# Shaping a minibinder against a DUF4160 protein

The target is a DUF4160 domain-containing protein from Pseudomonadota.

Target sequence: MLEPLEPKAGQPIPVGEDQSVDAAPFRVVMPTISMFYGIIVALMYEDNDRHHLPHFHVRYQDFKASIAIEDGRVLAGKFPPKQLKLVQAWVELHREDLFADWTLALNGEEPFRIAPLQ

Starting minibinder sequence: DENVEEDLREFKRLAREVRRLYKRIRRFPADSRKVRKIKREARFLYRVARKMAKKLLKSPDKEEALRYLRKLYRVIPKMLKEFLKELQ

Structure prediction before any mutation:
């Protein structure tokens, strides 16, 4: 890990294809912290201001939403009702884990993975 | 291992600092909405720190667990100090 990985001149960085070497020189903007039932859960470093409402991001098929950690409500975007209920159940189980990850991201540190809903 | 023992000692120092800072915040009188909000946020952050320590110190991979705990316990005192500045 510790060696710098320098992108070569004239080579574009493809989206979604070359994942084996993708992270070394560039920080992932929105690391995945959990996955369950086709739902991808991630945190975004760019929203790391203590005065913003603590939140995380979810994606399911073509749906995306921002979810408040404190009560699981949708802050932005749109999510199917069934999948939203699953996210909200998962928040109830992992709220402290989510806040720890948000705290890390707020301070520029990589969040850890959280157990999926089972 | 010698590195794991040193990391554990550092974590315990950081944990004492976190507890000390939280206790200072806890002592502020809850006589305004702003102070009550800050005290609730500090309490929640302290509970998060303690719960994560309890969980991760049970991990069979102590080296990895202490790496995550050190990260968390280095950032939490910064946030608690900012809360104290807002209270003063």
């Amino acid at each position: 890990m510790l060696e710098p990985l320098e992108p070569k001149a004239g080579q574009p960085i493809p989206v979604g294809e070359d994942q084996s070497v993708d992270a070394a020189p560039f920080r992932v903007v929105m690391p995945t912290i959990s996955m369950f039932y086709g739902i991808i859960v991630a945190l975004m470093y760019e929203d790391n201001d203590r005065h913003h409402l603590p939140h995380f991001h979810v994606r399911y098929q073509d749906f995306k939403a921002s979810i408040a950690i404190e009560d699981g409500r949708v802050l932005a975007g749109k999510f199917p009702p069934k999948q939203l209920k699953l996210v909200q159940a998962w928040v109830e189980l992992h709220r402290e884990d989510l806040f720890a990850d948000w705290t890390l991201a707020l301070n520029g540190e990589e969040p850890f993975r959280i157990a999926p809903l089972q | 291992d010698e590195n794991v023992e040193e990391d554990l000692r550092e974590f315990k120092r950081l944990a004492r600092e976190v507890r000390r800072l939280y206790k200072r915040i806890r002592r502020f009188p809850a006589d305004s909405r702003k102070v009550r909000k800050i005290k609730r946020e500090a309490r929640f952050l302290y509970r998060v720190a303690r719960k994560m320590a309890k969980k991760l110190l049970k991990s069979p991979d102590k080296e990895e667990a202490l790496r995550y705990l050190r990260k968390l316990y280095r950032v939490i005192p910064k946030m608690l100090k900012e809360f104290l500045k807002e209270l003063q």

Every structure and binding outcome here is a computed prediction, not a measurement.

## The helices facing target residues 96 to 113

The first variant combines Met52Ser on binder helix 2 with Leu72Glu and Met79His on helix 3. Met52 rests against target Asp97 and Ala100, Leu72 covers target Ala100, Thr103 and Leu104, and Met79 grazes target Arg50, Thr103, Leu106 and Asn107. Together these replacements are predicted to impair binding severely. No reliable complex emerges. A carboxylate on a largely nonpolar patch is a plausible cause, though the three effects cannot be separated. The starting design remains the parent, the design on which variants are built until one outperforms it.

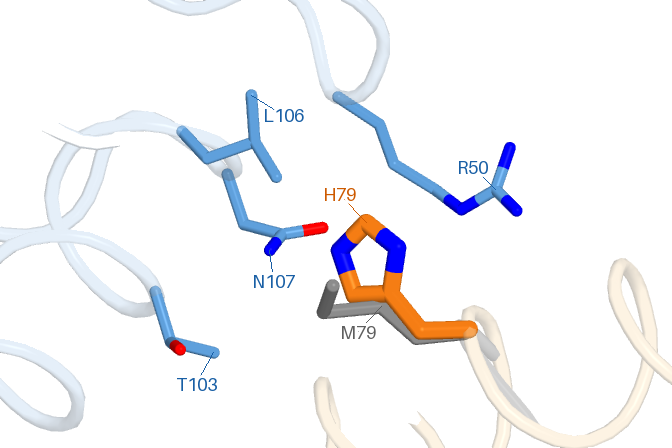
Met79His is overlaid on the parent's pose, with the old side chain gray, the new one orange, and target Arg50, Thr103, Leu106 and Asn107 blue. These views use one predicted model apiece and draw its polar contacts as dashes; the discussion ignores those that don't recur across predictions.

Phe44Leu, Lys51Met and Lys71Glu come next. In the parent, Phe44 lies against target Phe99, Lys51 forms a salt bridge with target Glu96, and Lys71 runs alongside target Leu104 and Glu109. This set is predicted to diminish binding sharply, and the binder finds no convincing placement. Removing two positive charges and adding a negative one probably suits this acidic surface poorly, and losing the aromatic ring may add to the cost.

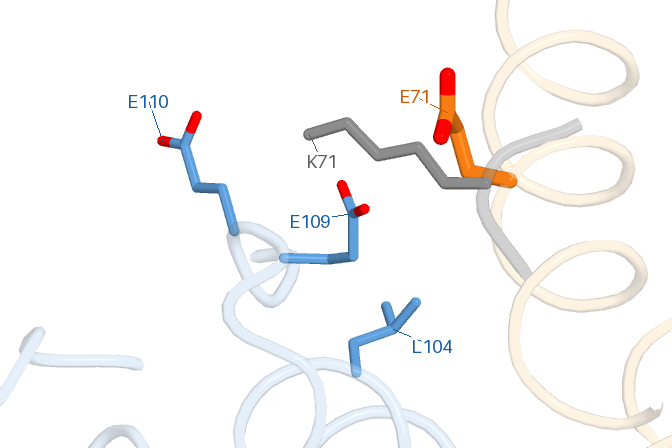
Lys71Glu is shown with target Leu104, Glu109 and Glu110.

Tyr68Met, Lys71Val and Ile76Asp all fall on helix 3. Tyr68 leans on target Phe112, Lys71 meets target Leu104 and Glu109, and Ile76 just reaches target Thr103. The variant is predicted to impair binding greatly. There is no trustworthy pose to inspect, but aspartate and valine both favor helices less than the residues they replace, so the helix itself may suffer.

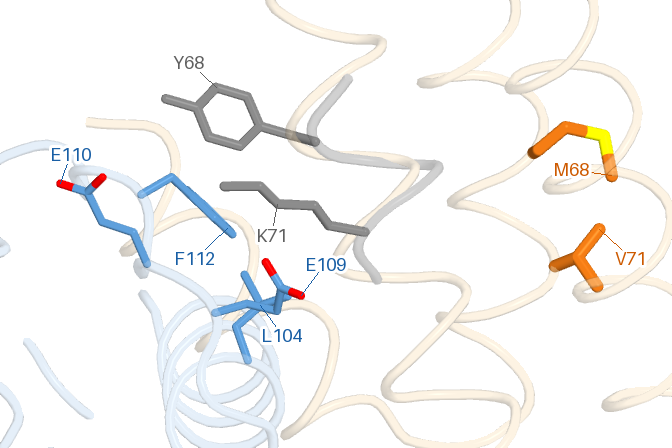
Lys71Val and Tyr68Met are overlaid on the parent's pose near target Leu104, Glu109, Glu110 and Phe112.

Tyr68Arg changes only the binder tyrosine that sits against target Phe112. It is predicted to boost binding greatly. Arginine keeps that contact and adds a hydrogen bond to the backbone of target Arg113. Its long side chain can lie along a ring while donating to a carbonyl beyond it, which likely explains the gain, perhaps helped by its positive charge. This variant becomes the parent.

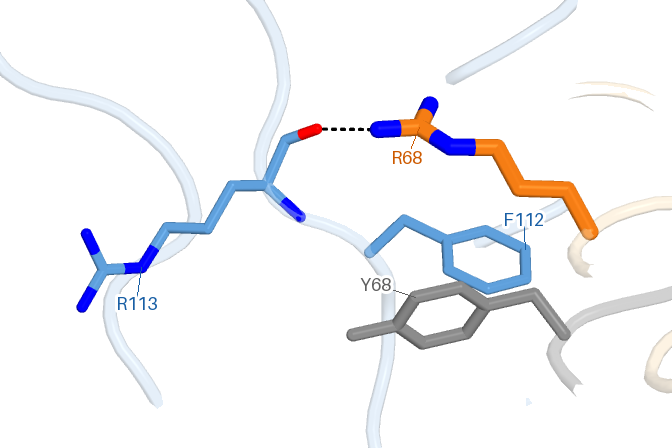
Tyr68Arg is shown with target Phe112 and Arg113.

## Helix 1 and the contacts near the target's 109 to 113 loop

Leu8Lys replaces a helix 1 residue that makes no lasting contact with the target. Predicted binding is essentially unchanged. The lysine does not engage the target either, and the parent keeps Leu8.

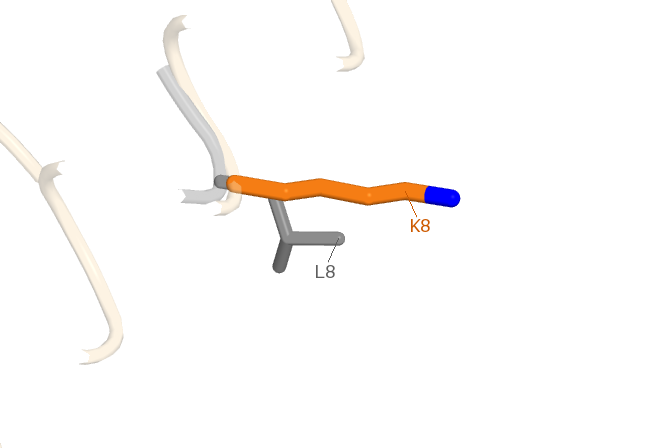
Leu8Lys is shown with no target residue close enough to draw.

In this parent, Lys71 donates a hydrogen bond to the backbone of target Glu110 and touches target Phe112. Lys71Arg, which preserves the charge, is predicted to diminish binding. Arginine retains the hydrogen bond but lies against target Leu104 instead of Phe112, while binder Phe44 loses contact with target Pro54. Charge alone seems insufficient here, and the broader guanidinium group may fit less well. Lys71 stays.

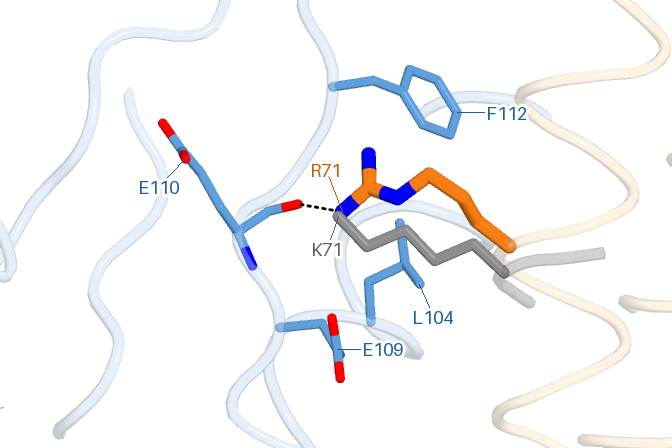
Lys71Arg appears among target Leu104, Glu109, Glu110 and Phe112.

Another variant joins Lys71Arg to Lys37His and Arg68Met. Lys37, on helix 2, has no consistent partner, whereas Arg68 and Lys71 flank target Phe112 and bond to the nearby backbone. The combination is predicted to impair binding severely and is dropped. Met68 still meets target Phe112 but cannot bond to Arg113. Arg71 touches and bonds to target Glu110, and His37 remains unengaged. The binder also shifts, and its Val75 leaves target Leu104. Losing the Arg68 hydrogen bond plausibly compounds the cost of Arg71.

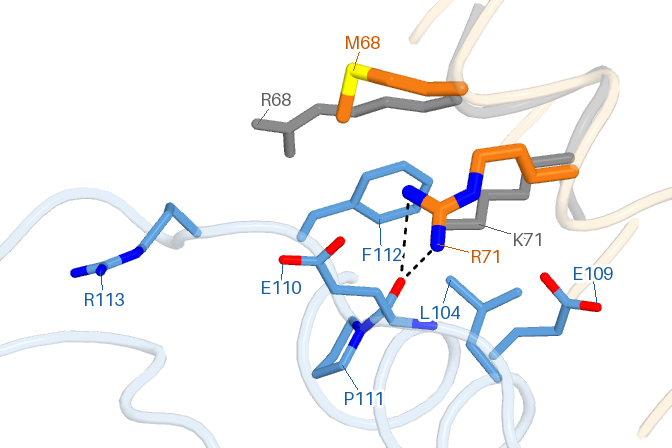
Lys71Arg and Arg68Met are shown with target Leu104 and the stretch from Glu109 to Arg113.

## Along the target helix

Lys51Leu, Ile76Leu and Met79Phe alter binder residues that respectively touch target Glu96, brush Thr103 and rest on Asn107. They are predicted to diminish binding greatly, so the parent stands. Both leucines keep the old contacts, and Phe79 spreads over target Thr103, Leu106 and Asn107. Elsewhere, however, binder Phe44, Val48 and Leu72 lose target Trp102, Ala100 and Leu104, respectively. The rigid ring may prop the surfaces apart, gaining local contact at the expense of the wider fit, although it is not tested alone.

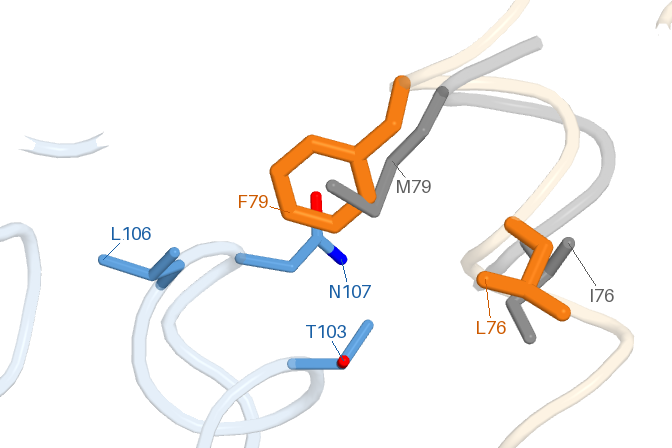
Met79Phe and Ile76Leu are shown with target Thr103, Leu106 and Asn107.

Val48Thr puts a hydroxyl in place of a methyl group where helix 2 meets target Phe99 and Ala100. This replacement is predicted to impair binding and is not kept. Threonine contacts target Glu96 and Phe99 but not Ala100, while binder Phe44 loses target Trp102 and binder Val75 loses target Glu109. Since the two side chains are similar in size, polarity in a hydrophobic spot is the likely problem.

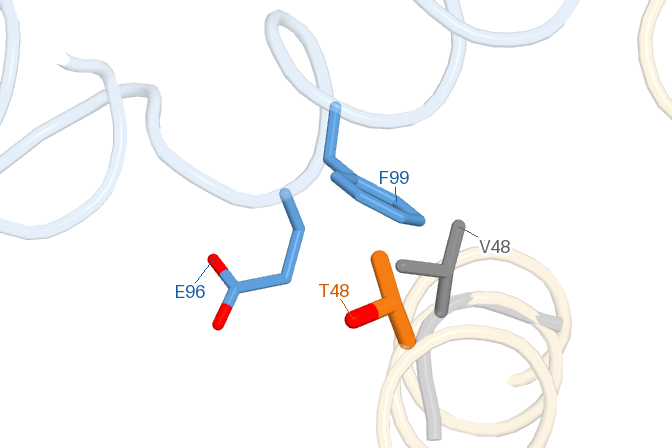
Val48Thr is shown by target Glu96 and Phe99, with the parent overlaid on the variant's pose.

Lys37Glu reverses the charge of a binder residue with no stable partner in this parent. It is predicted to leave binding about the same. The glutamate only skims target His51, apparently too peripheral a contact to matter, and Lys37 is retained.

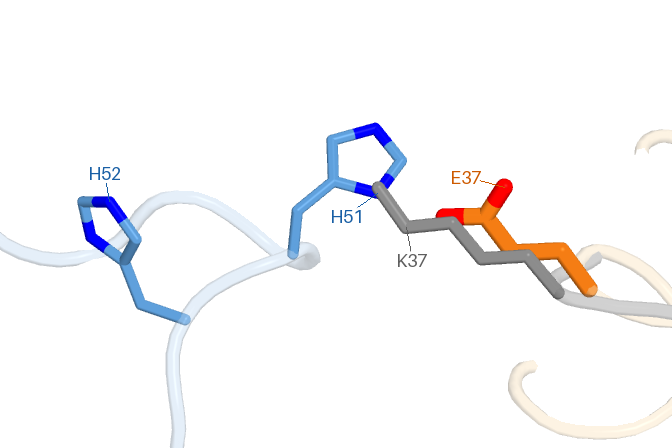
Lys37Glu appears near target His51 and His52.

Val48Leu, Leu56Tyr and Arg68Phe span helices 2 and 3. Val48 sits on target Phe99 and Ala100, Leu56 has no regular target contact, and Arg68 engages target Phe112 and the Arg113 backbone. The trio is predicted to improve binding. Leu48 meets target Glu96 and Phe99, Tyr56 hydrogen-bonds to target Asp97 and leans on Phe112, and Phe68 covers target Ala100, Leu104 and Phe112. The Arg113 bond is gone, as are the contacts of binder Phe44 with target Pro54 and Trp102 and of binder Val75 with target Glu109. Broader nonpolar packing and the new hydrogen bond presumably outweigh those losses, though no single replacement can take the credit. All three pass into the new parent.

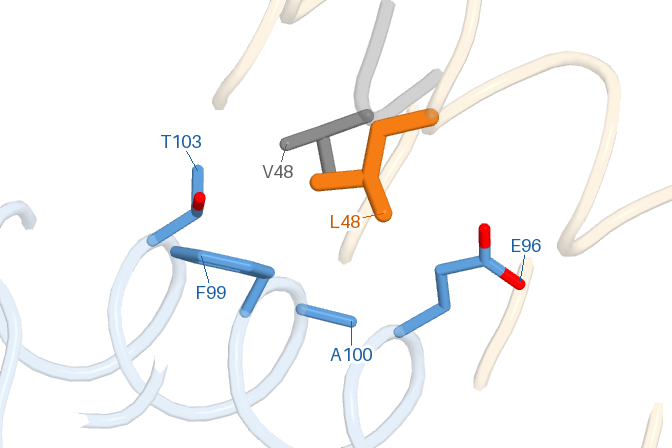
Val48Leu is shown with target Glu96, Phe99, Ala100 and Thr103.

## Binder positions around the contact face

Lys12Glu reverses a charge on helix 1, where the lysine has no persistent target partner. Predicted binding holds level. Glutamate gains no partner either, and the parent stays as it is.

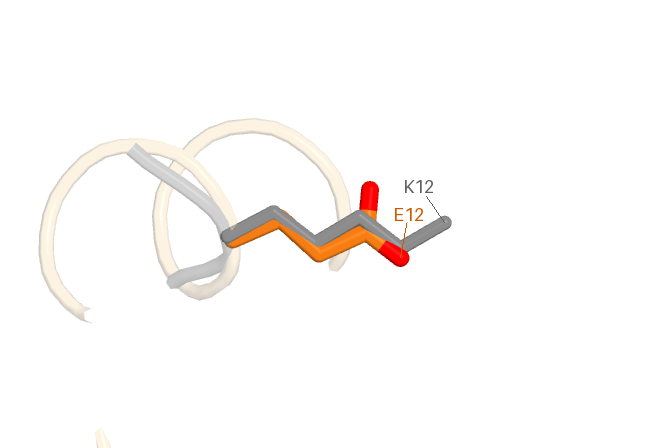
Lys12Glu is shown with no target residue in drawing range.

On helix 3, Lys81Arg exchanges another unengaged lysine. The variant is predicted to bind about as well as the parent and is not adopted. Arginine stays clear of the target. A hydrogen bond that this parent makes from Lys37 to target His51 disappears, which suggests that it contributes little.

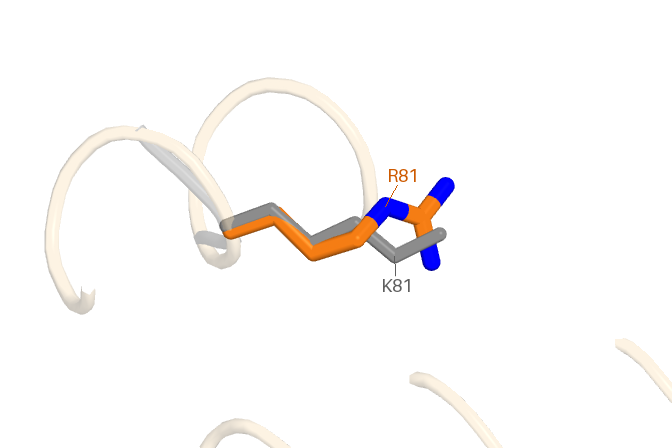
Lys81Arg is shown with the parent overlaid on the variant's pose and no target residue near enough to draw.

Arg70Val removes a helix 3 charge that has no sustained contact with the target. It makes no appreciable difference to predicted binding. Valine is equally uninvolved, probably explaining why this position tolerates change although its neighbor Lys71 is sensitive. Arg70 remains.

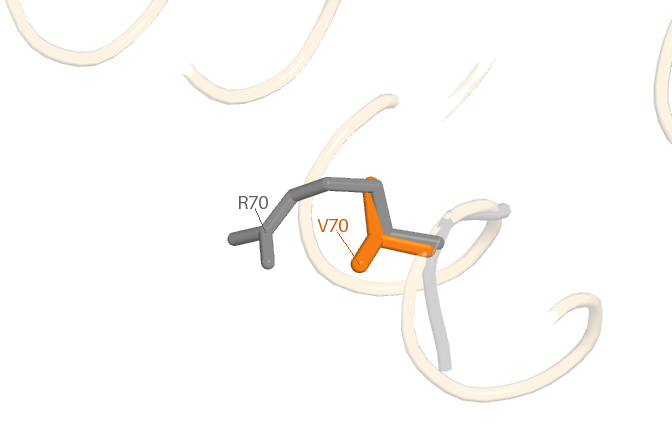
Arg70Val is shown without any target residue close enough to include.

Arg50Lys concerns the binder's own Arg50, on helix 2, which has no steady partner across the interface. Binding is predicted to stay much the same. Lysine preserves the charge and adds no contact, and it is not carried forward.

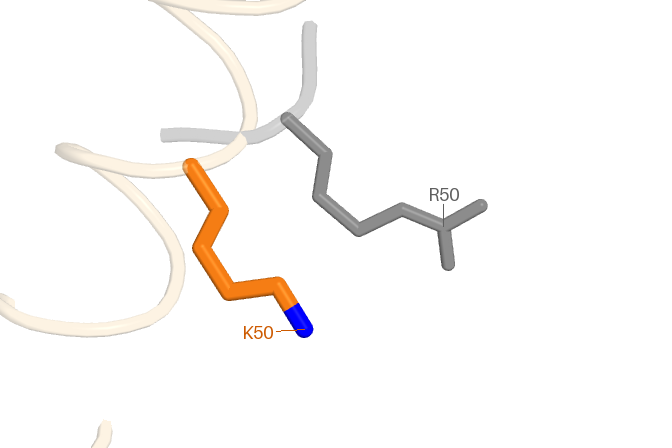
The binder's Arg50Lys is shown with no target residue in range.

## The flanks at target Phe112, Phe99 and Arg50

Val35Ala, Phe68Arg and Phe83Ile are made together. Val35, on helix 2, lies outside the interface, Phe68 covers target Ala100, Leu104 and Phe112, and Phe83, on helix 3, rests against target Arg50. Predicted binding is roughly unchanged, and the parent is kept. Arg68 again touches target Phe112 and bonds to the Arg113 backbone, Ile83 only grazes target Arg50, and Ala35 stays unengaged. Binder Tyr56 loses target Phe112, but binder Lys71 picks it up, and binder Met52 gains target Asp97. Arginine and phenylalanine look like alternative solutions at position 68, though opposing effects could be cancelling.

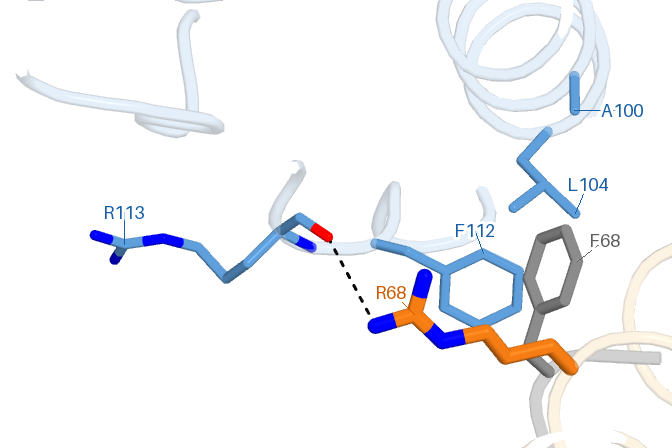
Phe68Arg appears with target Ala100, Leu104, Phe112 and Arg113.

Phe44Leu, Leu48Phe and Phe83Leu redistribute the binder's aromatic rings. Phe44 and Leu48 share target Phe99, Leu48 also meets target Glu96, and Phe83 lies on target Arg50. The exchange is predicted to diminish binding sharply and is discarded. Phe48 reaches target Phe99 and Ala100, but Leu44 has no lasting contact and Leu83 scarcely reaches target Arg50. Binder Glu41 loses its salt bridge to that arginine, and binder Lys37 and Met52 lose target His51 and Ala100. New contacts from binder Lys71 and Met79 to target Phe112 and Thr103 evidently do not compensate. Leucine may be too small at 44, or phenylalanine too bulky at 48.

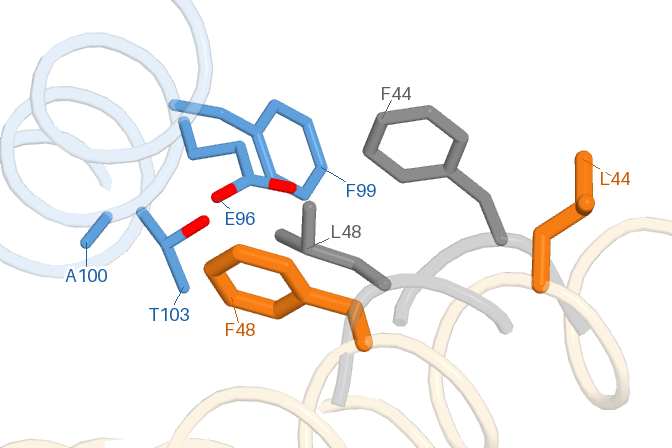
Leu48Phe and Phe44Leu are shown with target Glu96, Phe99, Ala100 and Thr103.

Phe44Tyr, Phe83His and Glu86Leu alter the ring on target Phe99 and two partners of target Arg50: the Phe83 ring and the salt-bridging Glu86. These replacements are predicted to impair binding and are not kept. Tyr44 still meets target Phe99, but His83 and Leu86 both disengage. Binder Glu41 and Lys37 also lose their bonds to target Arg50 and His51, although binder Leu48 and Met79 gain target Ala100 and Thr103. Releasing target Arg50 is the likeliest cause, but a cost from the tyrosine hydroxyl cannot be excluded.

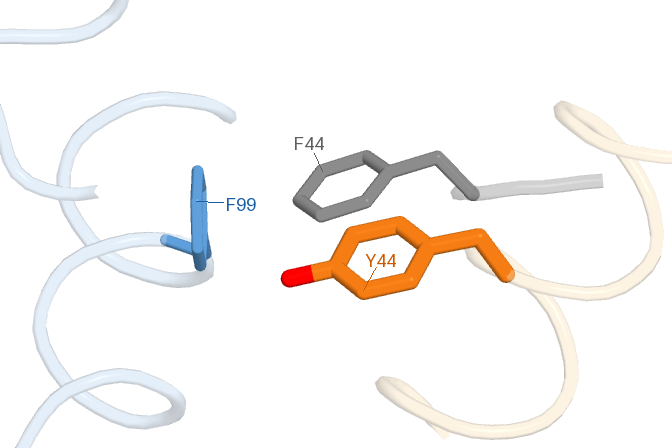
Phe44Tyr is shown beside target Phe99.

## The whole interface

The best design carries Val48Leu, Leu56Tyr and Tyr68Phe relative to the start, with position 68 having passed through arginine. Together they are predicted to boost binding greatly over the starting design, and the interface is modelled with confidence.

Final sequence: DENVEEDLREFKRLAREVRRLYKRIRRFPADSRKVRKIKREARFLYRLARKMAKKYLKSPDKEEALRFLRKLYRVIPKMLKEFLKELQ

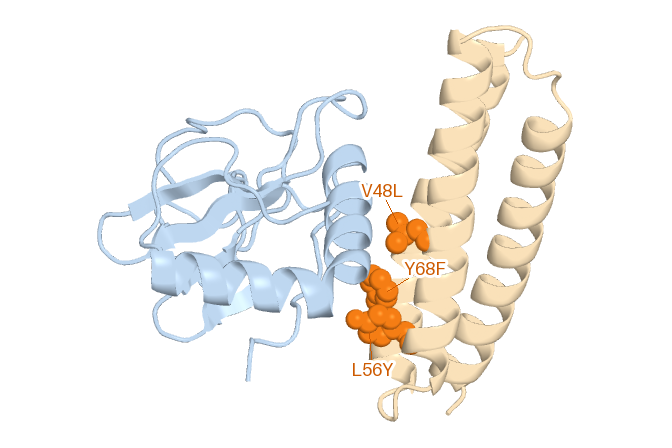
The final complex has the target in pale blue and the binder in pale orange, with side chains that differ from the start as orange spheres.

The predictions favor a closely fitted hydrophobic center: binder Phe44 and Leu48 on target Phe99, Met52 and Leu72 around target Ala100, Val75 on target Leu104 and Asn107, and flexible Met79 on that same asparagine. Beside target Phe112, binder position 68 does well with either phenylalanine for broad packing or arginine for a backbone hydrogen bond. Binder Tyr56 links target Phe112 and Asp97, and position 71 prefers lysine to arginine.

Around this center, the favored design pairs binder Lys51 and Lys55 with target Glu96 and Asp97, and surrounds target Arg50 with binder Glu41, Glu86 and the Phe83 ring. The single replacements at binder positions 8, 12, 37, 50, 70 and 81 make little predicted difference.

The predictions argue against polar threonine at binder position 48. With less certainty, because these changes come in groups, they also disfavor acids at 71, 72 and 76, phenylalanine at 48 or 79, loss of the ring at 44, and stripping target Arg50 of its partners.